User: The target is a low molecular weight phosphatase family protein from an Elusimicrobiota bacterium.

Target: MPAVLFVCRHNACRSQIAEALGRKLAPASWVIDSAGSHPTARTDPKARAILRRHGLGMRRRKPQGFAALGPRIWDFVVDISCEGAGRQVPAKNCLEWDLADPLDGPMDLYKRLYEELESRIRDLFRGIQAGLDDT

Starting 84-residue minibinder: GLSPKELIGDYLRKVGNDEELVEAIKELRKRGISLEEIEKIVKELVEEEIEEAKKKGDKELEEHFKEELKEYEKVFEKEIKLNQ

This is the structural model for those sequences.
Amino acid sequence: MPAVLFVCRHNACRSQIAEALGRKLAPASWVIDSAGSHPTARTDPKARAILRRHGLGMRRRKPQGFAALGPRIWDFVVDISCEGAGRQVPAKNCLEWDLADPLDGPMDLYKRLYEELESRIRDLFRGIQAGLDDT
Amino acid sequence: GLSPKELIGDYLRKVGNDEELVEAIKELRKRGISLEEIEKIVKELVEEEIEEAKKKGDKELEEHFKEELKEYEKVFEKEIKLNQ
């Protein structure tokens, strides 16, 4: 079953939003998680706010680092402007998405980030599912 | 482990809608936390977010949490009536 990891620097906003979207859009059997190369102590309250506007929440109490991930080899690691740090996580495929941290910006930046992440995740998951169907 | 405030905060972070809040309330009550204490701590946690947004001068976030507080108050009003 596919295992997809989203990473950003802090695991406070971008990868958290991506994880929540991934769990909404993927079959329940898929493994979806997130982590940060430099996790902060708290999640971003505006990231929590934008998720709630879409009926979603965050699974974890606080951001986590790569050490918390255990010994899995991921099918996909998506590095969200994490300067290639996602390559430190064992993966069959590593993708890089250039999406800036909206930290301390207006809610409209968080809304646009959510929409862009949703679009990219739908495309990614469509491709993953198509690969499963061909086998 | 976790204090009641930390535990309730953990549940709130996961809540995306009213139905999930109701389920979180049920789980917290199974752990022995009264509906009155759950409501008190939920209000405290959201009020802290309001005050932090005020200190940053972030009016958008402040209004967001004020609306969230109103939504939660409606859920608690309904739950309180169901338990009377």

How does the binder sit?

Model: All structures and outcomes here are computed rather than measured. Binder helix 1 lies along the target loop at M58, R59 and R61, while helix 4 covers target P45, K46, A49 and M107. Binder E49, E52 and D58 form salt bridges with target R48, R42 and K46, respectively.

User: What does replacing the binder's L with N at position 12 do?

Model: Predicted binding is greatly reduced. L12 has no steady target contact, yet the mutant cannot be placed reliably, so leucine may support the binder's own fold.

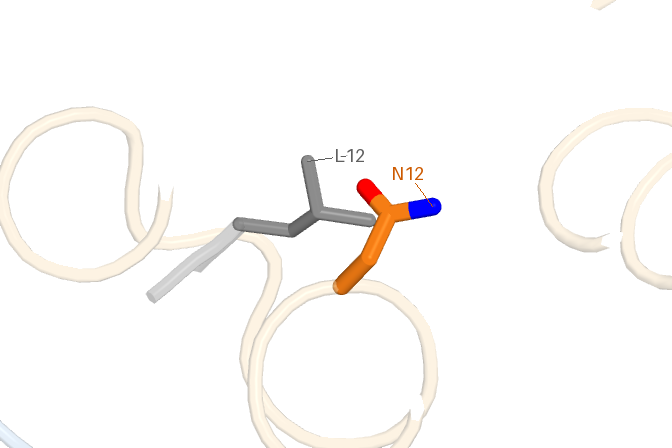
L to N at position 12, with the old side chain gray, the new orange, and no target residue (blue in close-ups) near enough to draw. Throughout, dashed lines are the polar contacts of just the one model drawn; the text counts only contacts that most of the models share.

User: And R to Y at position 13?

Model: The mutant ranks far higher and becomes the baseline. Tyrosine loses arginine's hydrogen bond to the target R61 backbone, but keeps the packing there and the backbone bond to target M58. It adds packing against target T43 and R48 and a hydrogen bond to R48. A neutral ring probably suits this arginine-lined patch better than another positive charge.

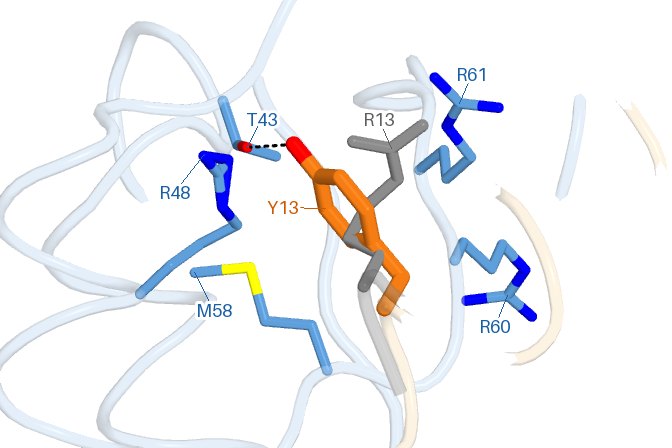
R to Y at position 13, among target T43, R48, M58 and R61.

User: I to V at position 8, K to R at 14 and N to T at 17?

Model: Predicted binding is improved, and all three join the baseline. R14 still lies against target R59 and adds hydrogen bonds to the M58 and R59 backbone. T17 trades a hydrogen bond to target G55 for packing, while position 8 stays out of contact. Binder Y13 loses its T43 contact and R48 hydrogen bond. No replacement can be credited separately.

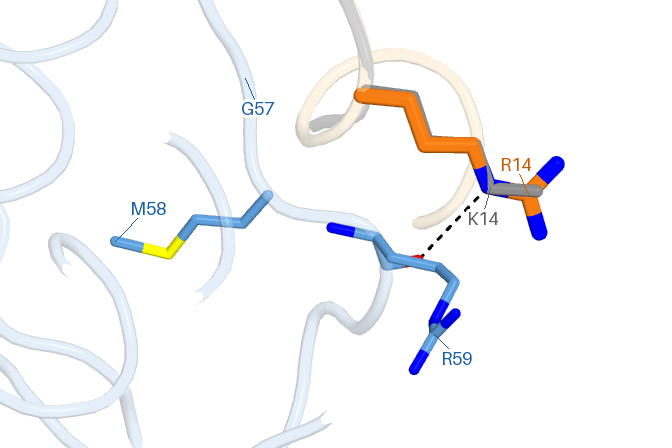
K to R at position 14, beside target M58 and R59.

User: Y to M at position 13, H to F at 64 and E to A at 71?

Model: Predicted binding is essentially unchanged, so the baseline stays. M13 preserves tyrosine's contacts, and F64 shifts from target R52 to R53. Binder positions 18 and 71 lose salt bridges to target R52, perhaps offset by new contacts there from binder L12 and E68.

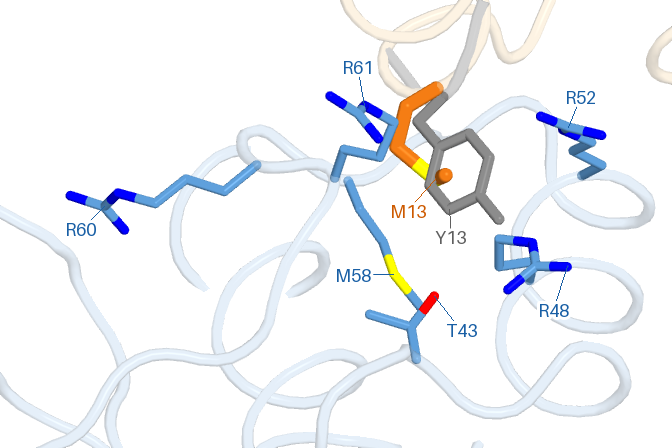
Y to M at position 13, among target R48, M58 and R61.

User: G to A at position 9, D to E at 18 and L to G at 61?

Model: The modelled interaction gets much weaker. A9 gains packing against target R61, but E18 loses the target R52 bridge, and glycine removes leucine's cover of target P45 and K46. Glycine may also loosen helix 4.

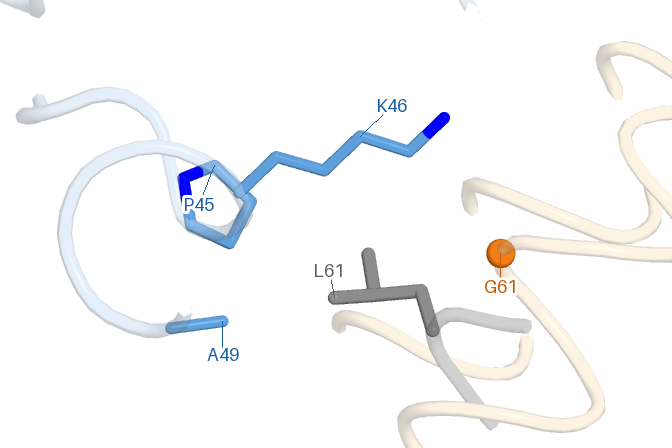
L to G at position 61, facing target P45, K46 and A49.

User: K to Y at position 5?

Model: It ranks about level and is not kept. Either side chain only grazes target R61.

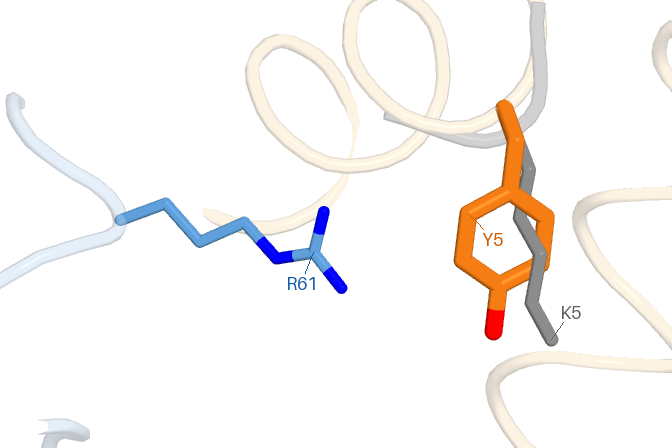
K to Y at position 5, near target R61.

User: D to W at position 58, E to F at 60 and H to F at 64?

Model: This mutant ranks far lower. The rings all contact the target, but W58 gives up the salt bridge to target K46, and binder D18 and E71 lose theirs to target R52. Aromatics may substitute poorly for acids on this basic surface.

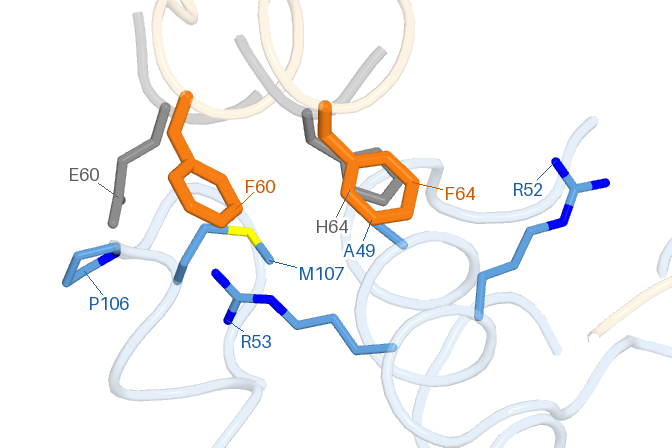
H to F at position 64 and E to F at 60, near target A49, R52, R53 and M107.

User: E to H at position 20, L to M at 61 and E to W at 68?

Model: Predicted binding is sharply reduced. Position 20 stays peripheral, and M61 additionally reaches target A49 and M107. W68 exchanges a salt bridge with target R48 for packing against A49 and R52, possibly displacing binder G16 and D18, which lose their R52 bonds.

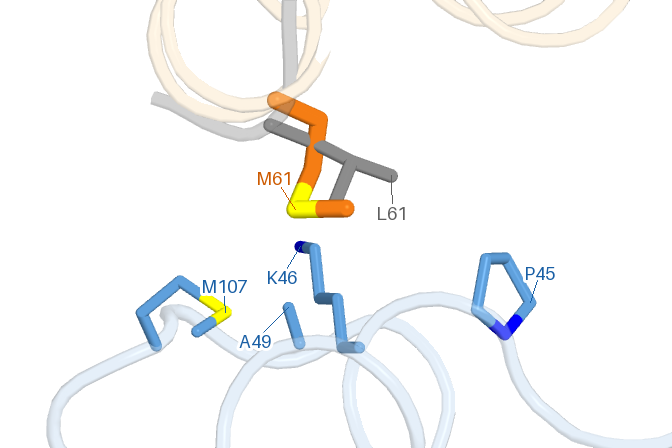
L to M at position 61, among target P45, K46, A49 and M107.

User: Y to F at position 13, T to N at 17 and Y to F at 72?

Model: The modelled interaction holds about steady, and the baseline stays. F13 keeps tyrosine's contacts, suggesting the hydroxyl is dispensable here. N17 eases away from target G55 while F72 settles against target R52.

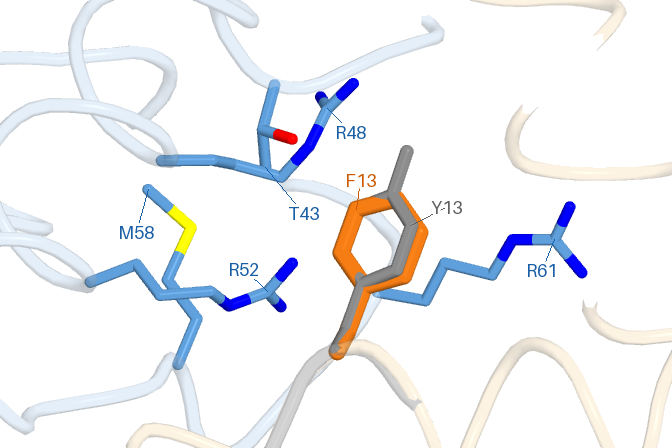
Y to F at position 13, beside target R48, M58 and R61.

User: G to A at position 9, E to D at 20 and R to Q at 29?

Model: The mutant ranks higher and is the new baseline. Alanine's methyl rests against target R61, which glycine only skims, and binder D10 gains a salt bridge there, although R14 loses its backbone bond to target M58. D20 remains marginal and Q29 has no steady contact. Alanine is a plausible contributor, but is not isolated.

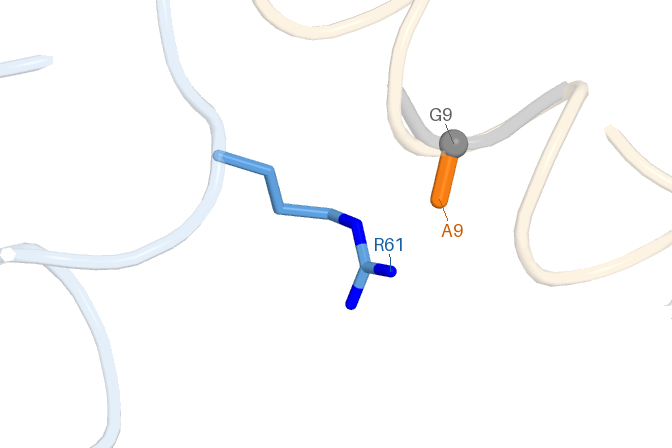
G to A at position 9, beside target R61.

User: E to V at position 6, A to R at 9 and E to Y at 49?

Model: Together they greatly weaken the modelled interaction. Position 6 stays peripheral, but R9 brings positive charge near target R61, and Y49 forfeits salt bridges to target R42 and R48. Both probably worsen the charge match.

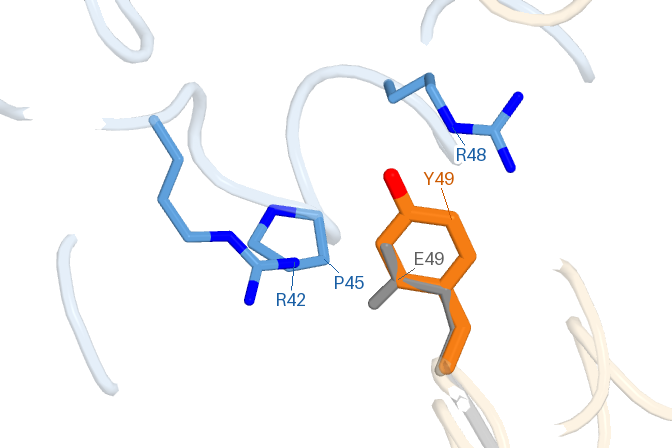
E to Y at position 49, near target R42, P45 and R48.

User: D to Y at position 18, E to R at 60 and Y to I at 72?

Model: That ranks far lower. Positions 18 and 72 both let go of target R52. R60 finds a salt bridge with target D108 but loses glutamate's hydrogen bond to the target M107 backbone.

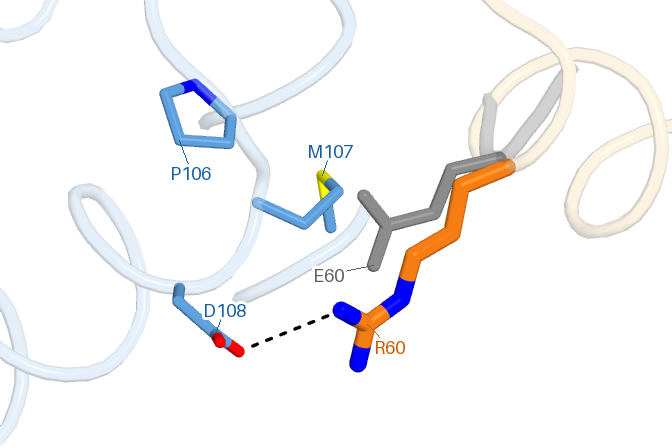
E to R at position 60, beside target M107 and D108.

User: Y to W at position 13, R to L at 14 and Y to W at 72?

Model: Predicted binding is much reduced. W13 packs more broadly and moves its hydrogen bond from target R48 to T43, while L14 still meets target R59. Target R52 loses its hydrogen bond from position 72 and its contact with binder H64. These shifts do not clearly explain so large a drop.

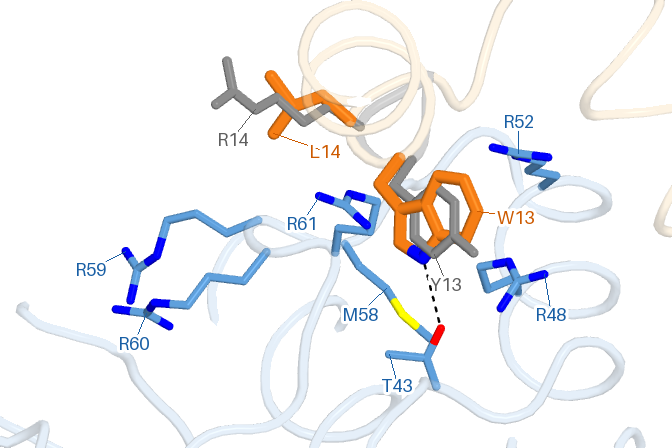
Y to W at position 13 and R to L at 14, near target T43, R48, R59 and R61.

User: R to H at position 14, E to A at 71 and Y to R at 72?

Model: The modelled interaction gets far weaker. H14 swaps packing against target R59 for a backbone bond to M58. Target R52 loses the binder's E71 bridge and faces arginine instead of tyrosine. Since A71 is tolerated in an earlier mutant, repulsion or the change at 14 seems the likelier cause.

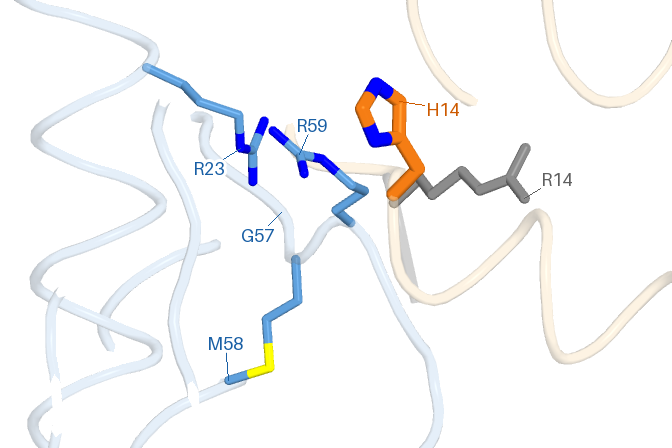
R to H at position 14, beside target M58 and R59.

User: R to W at position 14, E to V at 60 and L to S at 61?

Model: It ranks far below the baseline. The original residues engage target R59, M107, P45 and K46, but the mutant has no dependable placement, so its contacts are unknown.

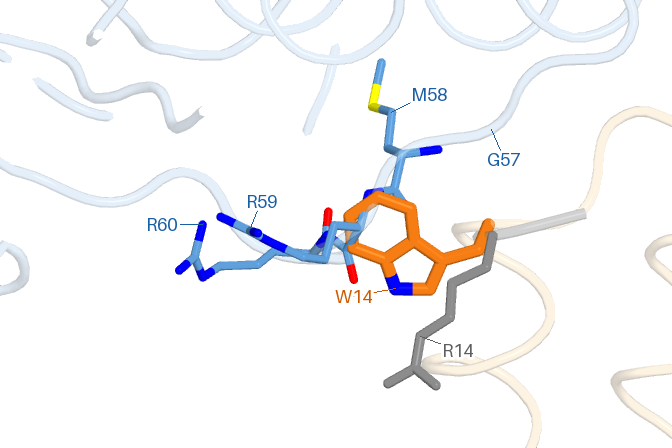
R to W at position 14, overlaid on the baseline pose near target M58 and R59.

User: Y to F at position 13, D to E at 20 and E to F at 60?

Model: Predicted binding is reduced. Both phenylalanines retain packing but lose hydrogen bonds, F13 to target R48 and F60 to the target M107 backbone. Position 20 stays marginal. The earlier tolerance of F13 points tentatively to position 60.

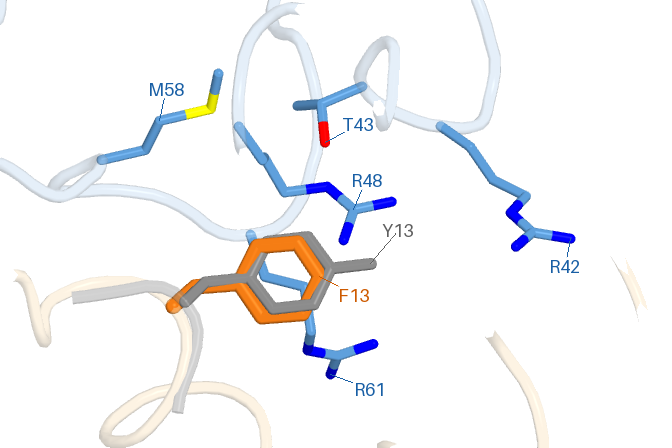
Y to F at position 13, among target T43, R48, M58 and R61.

User: Y to L at position 13, G to N at 16 and Y to E at 72?

Model: The mutant ranks much lower. Baseline Y13 sits against target R48 and R61, and G16 and Y72 hydrogen-bond to target R52. The binder's loop may need glycine's flexibility, but without a reliable mutant pose the cause is uncertain.

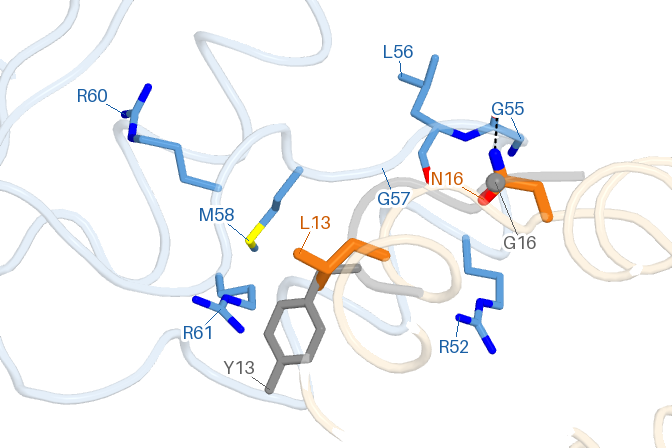
Y to L at position 13 and G to N at 16, near target R52, G55, M58 and R61.

User: Which design comes out best, and what does this target want?

Model: The best design is: GLSPKELVADYLYRVGTDEDLVEAIKELQKRGISLEEIEKIVKELVEEEIEEAKKKGDKELEEHFKEELKEYEKVFEKEIKLNQ

It carries V8, A9, Y13, R14, T17, D20 and Q29, ranks far above the start, and has a confidently predicted interface.

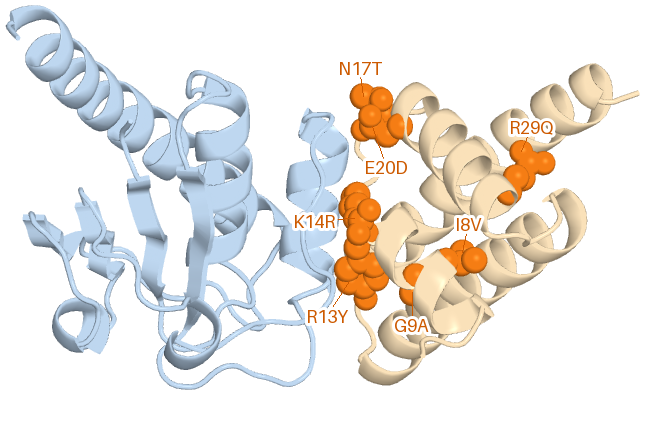
The final complex, with the target pale blue, the binder pale orange and side chains that differ from the start as orange spheres.

The predictions most clearly favor a large neutral side chain at binder position 13, against target R48 and R61: tyrosine, with phenylalanine or methionine tolerated in combinations. Nearby, they favor small A9 and acidic D10 at target R61, and R14 along target R59.

They also favor acids facing the target's positive charges: E49 at R42 and R48, D58 at K46, and D18, E68 and E71 around R52, which binder G16, H64 and Y72 also contact. Not every bridge appears essential. Binder E60 suits the target M107 backbone, and hydrophobic L61 and F65 cover target P45.

The predictions disfavor asparagine at binder position 12. On less direct evidence from combined replacements, they also disfavor positive charge at 9 or 72, shrinking L61, and exchanging interface acids for aromatic rings.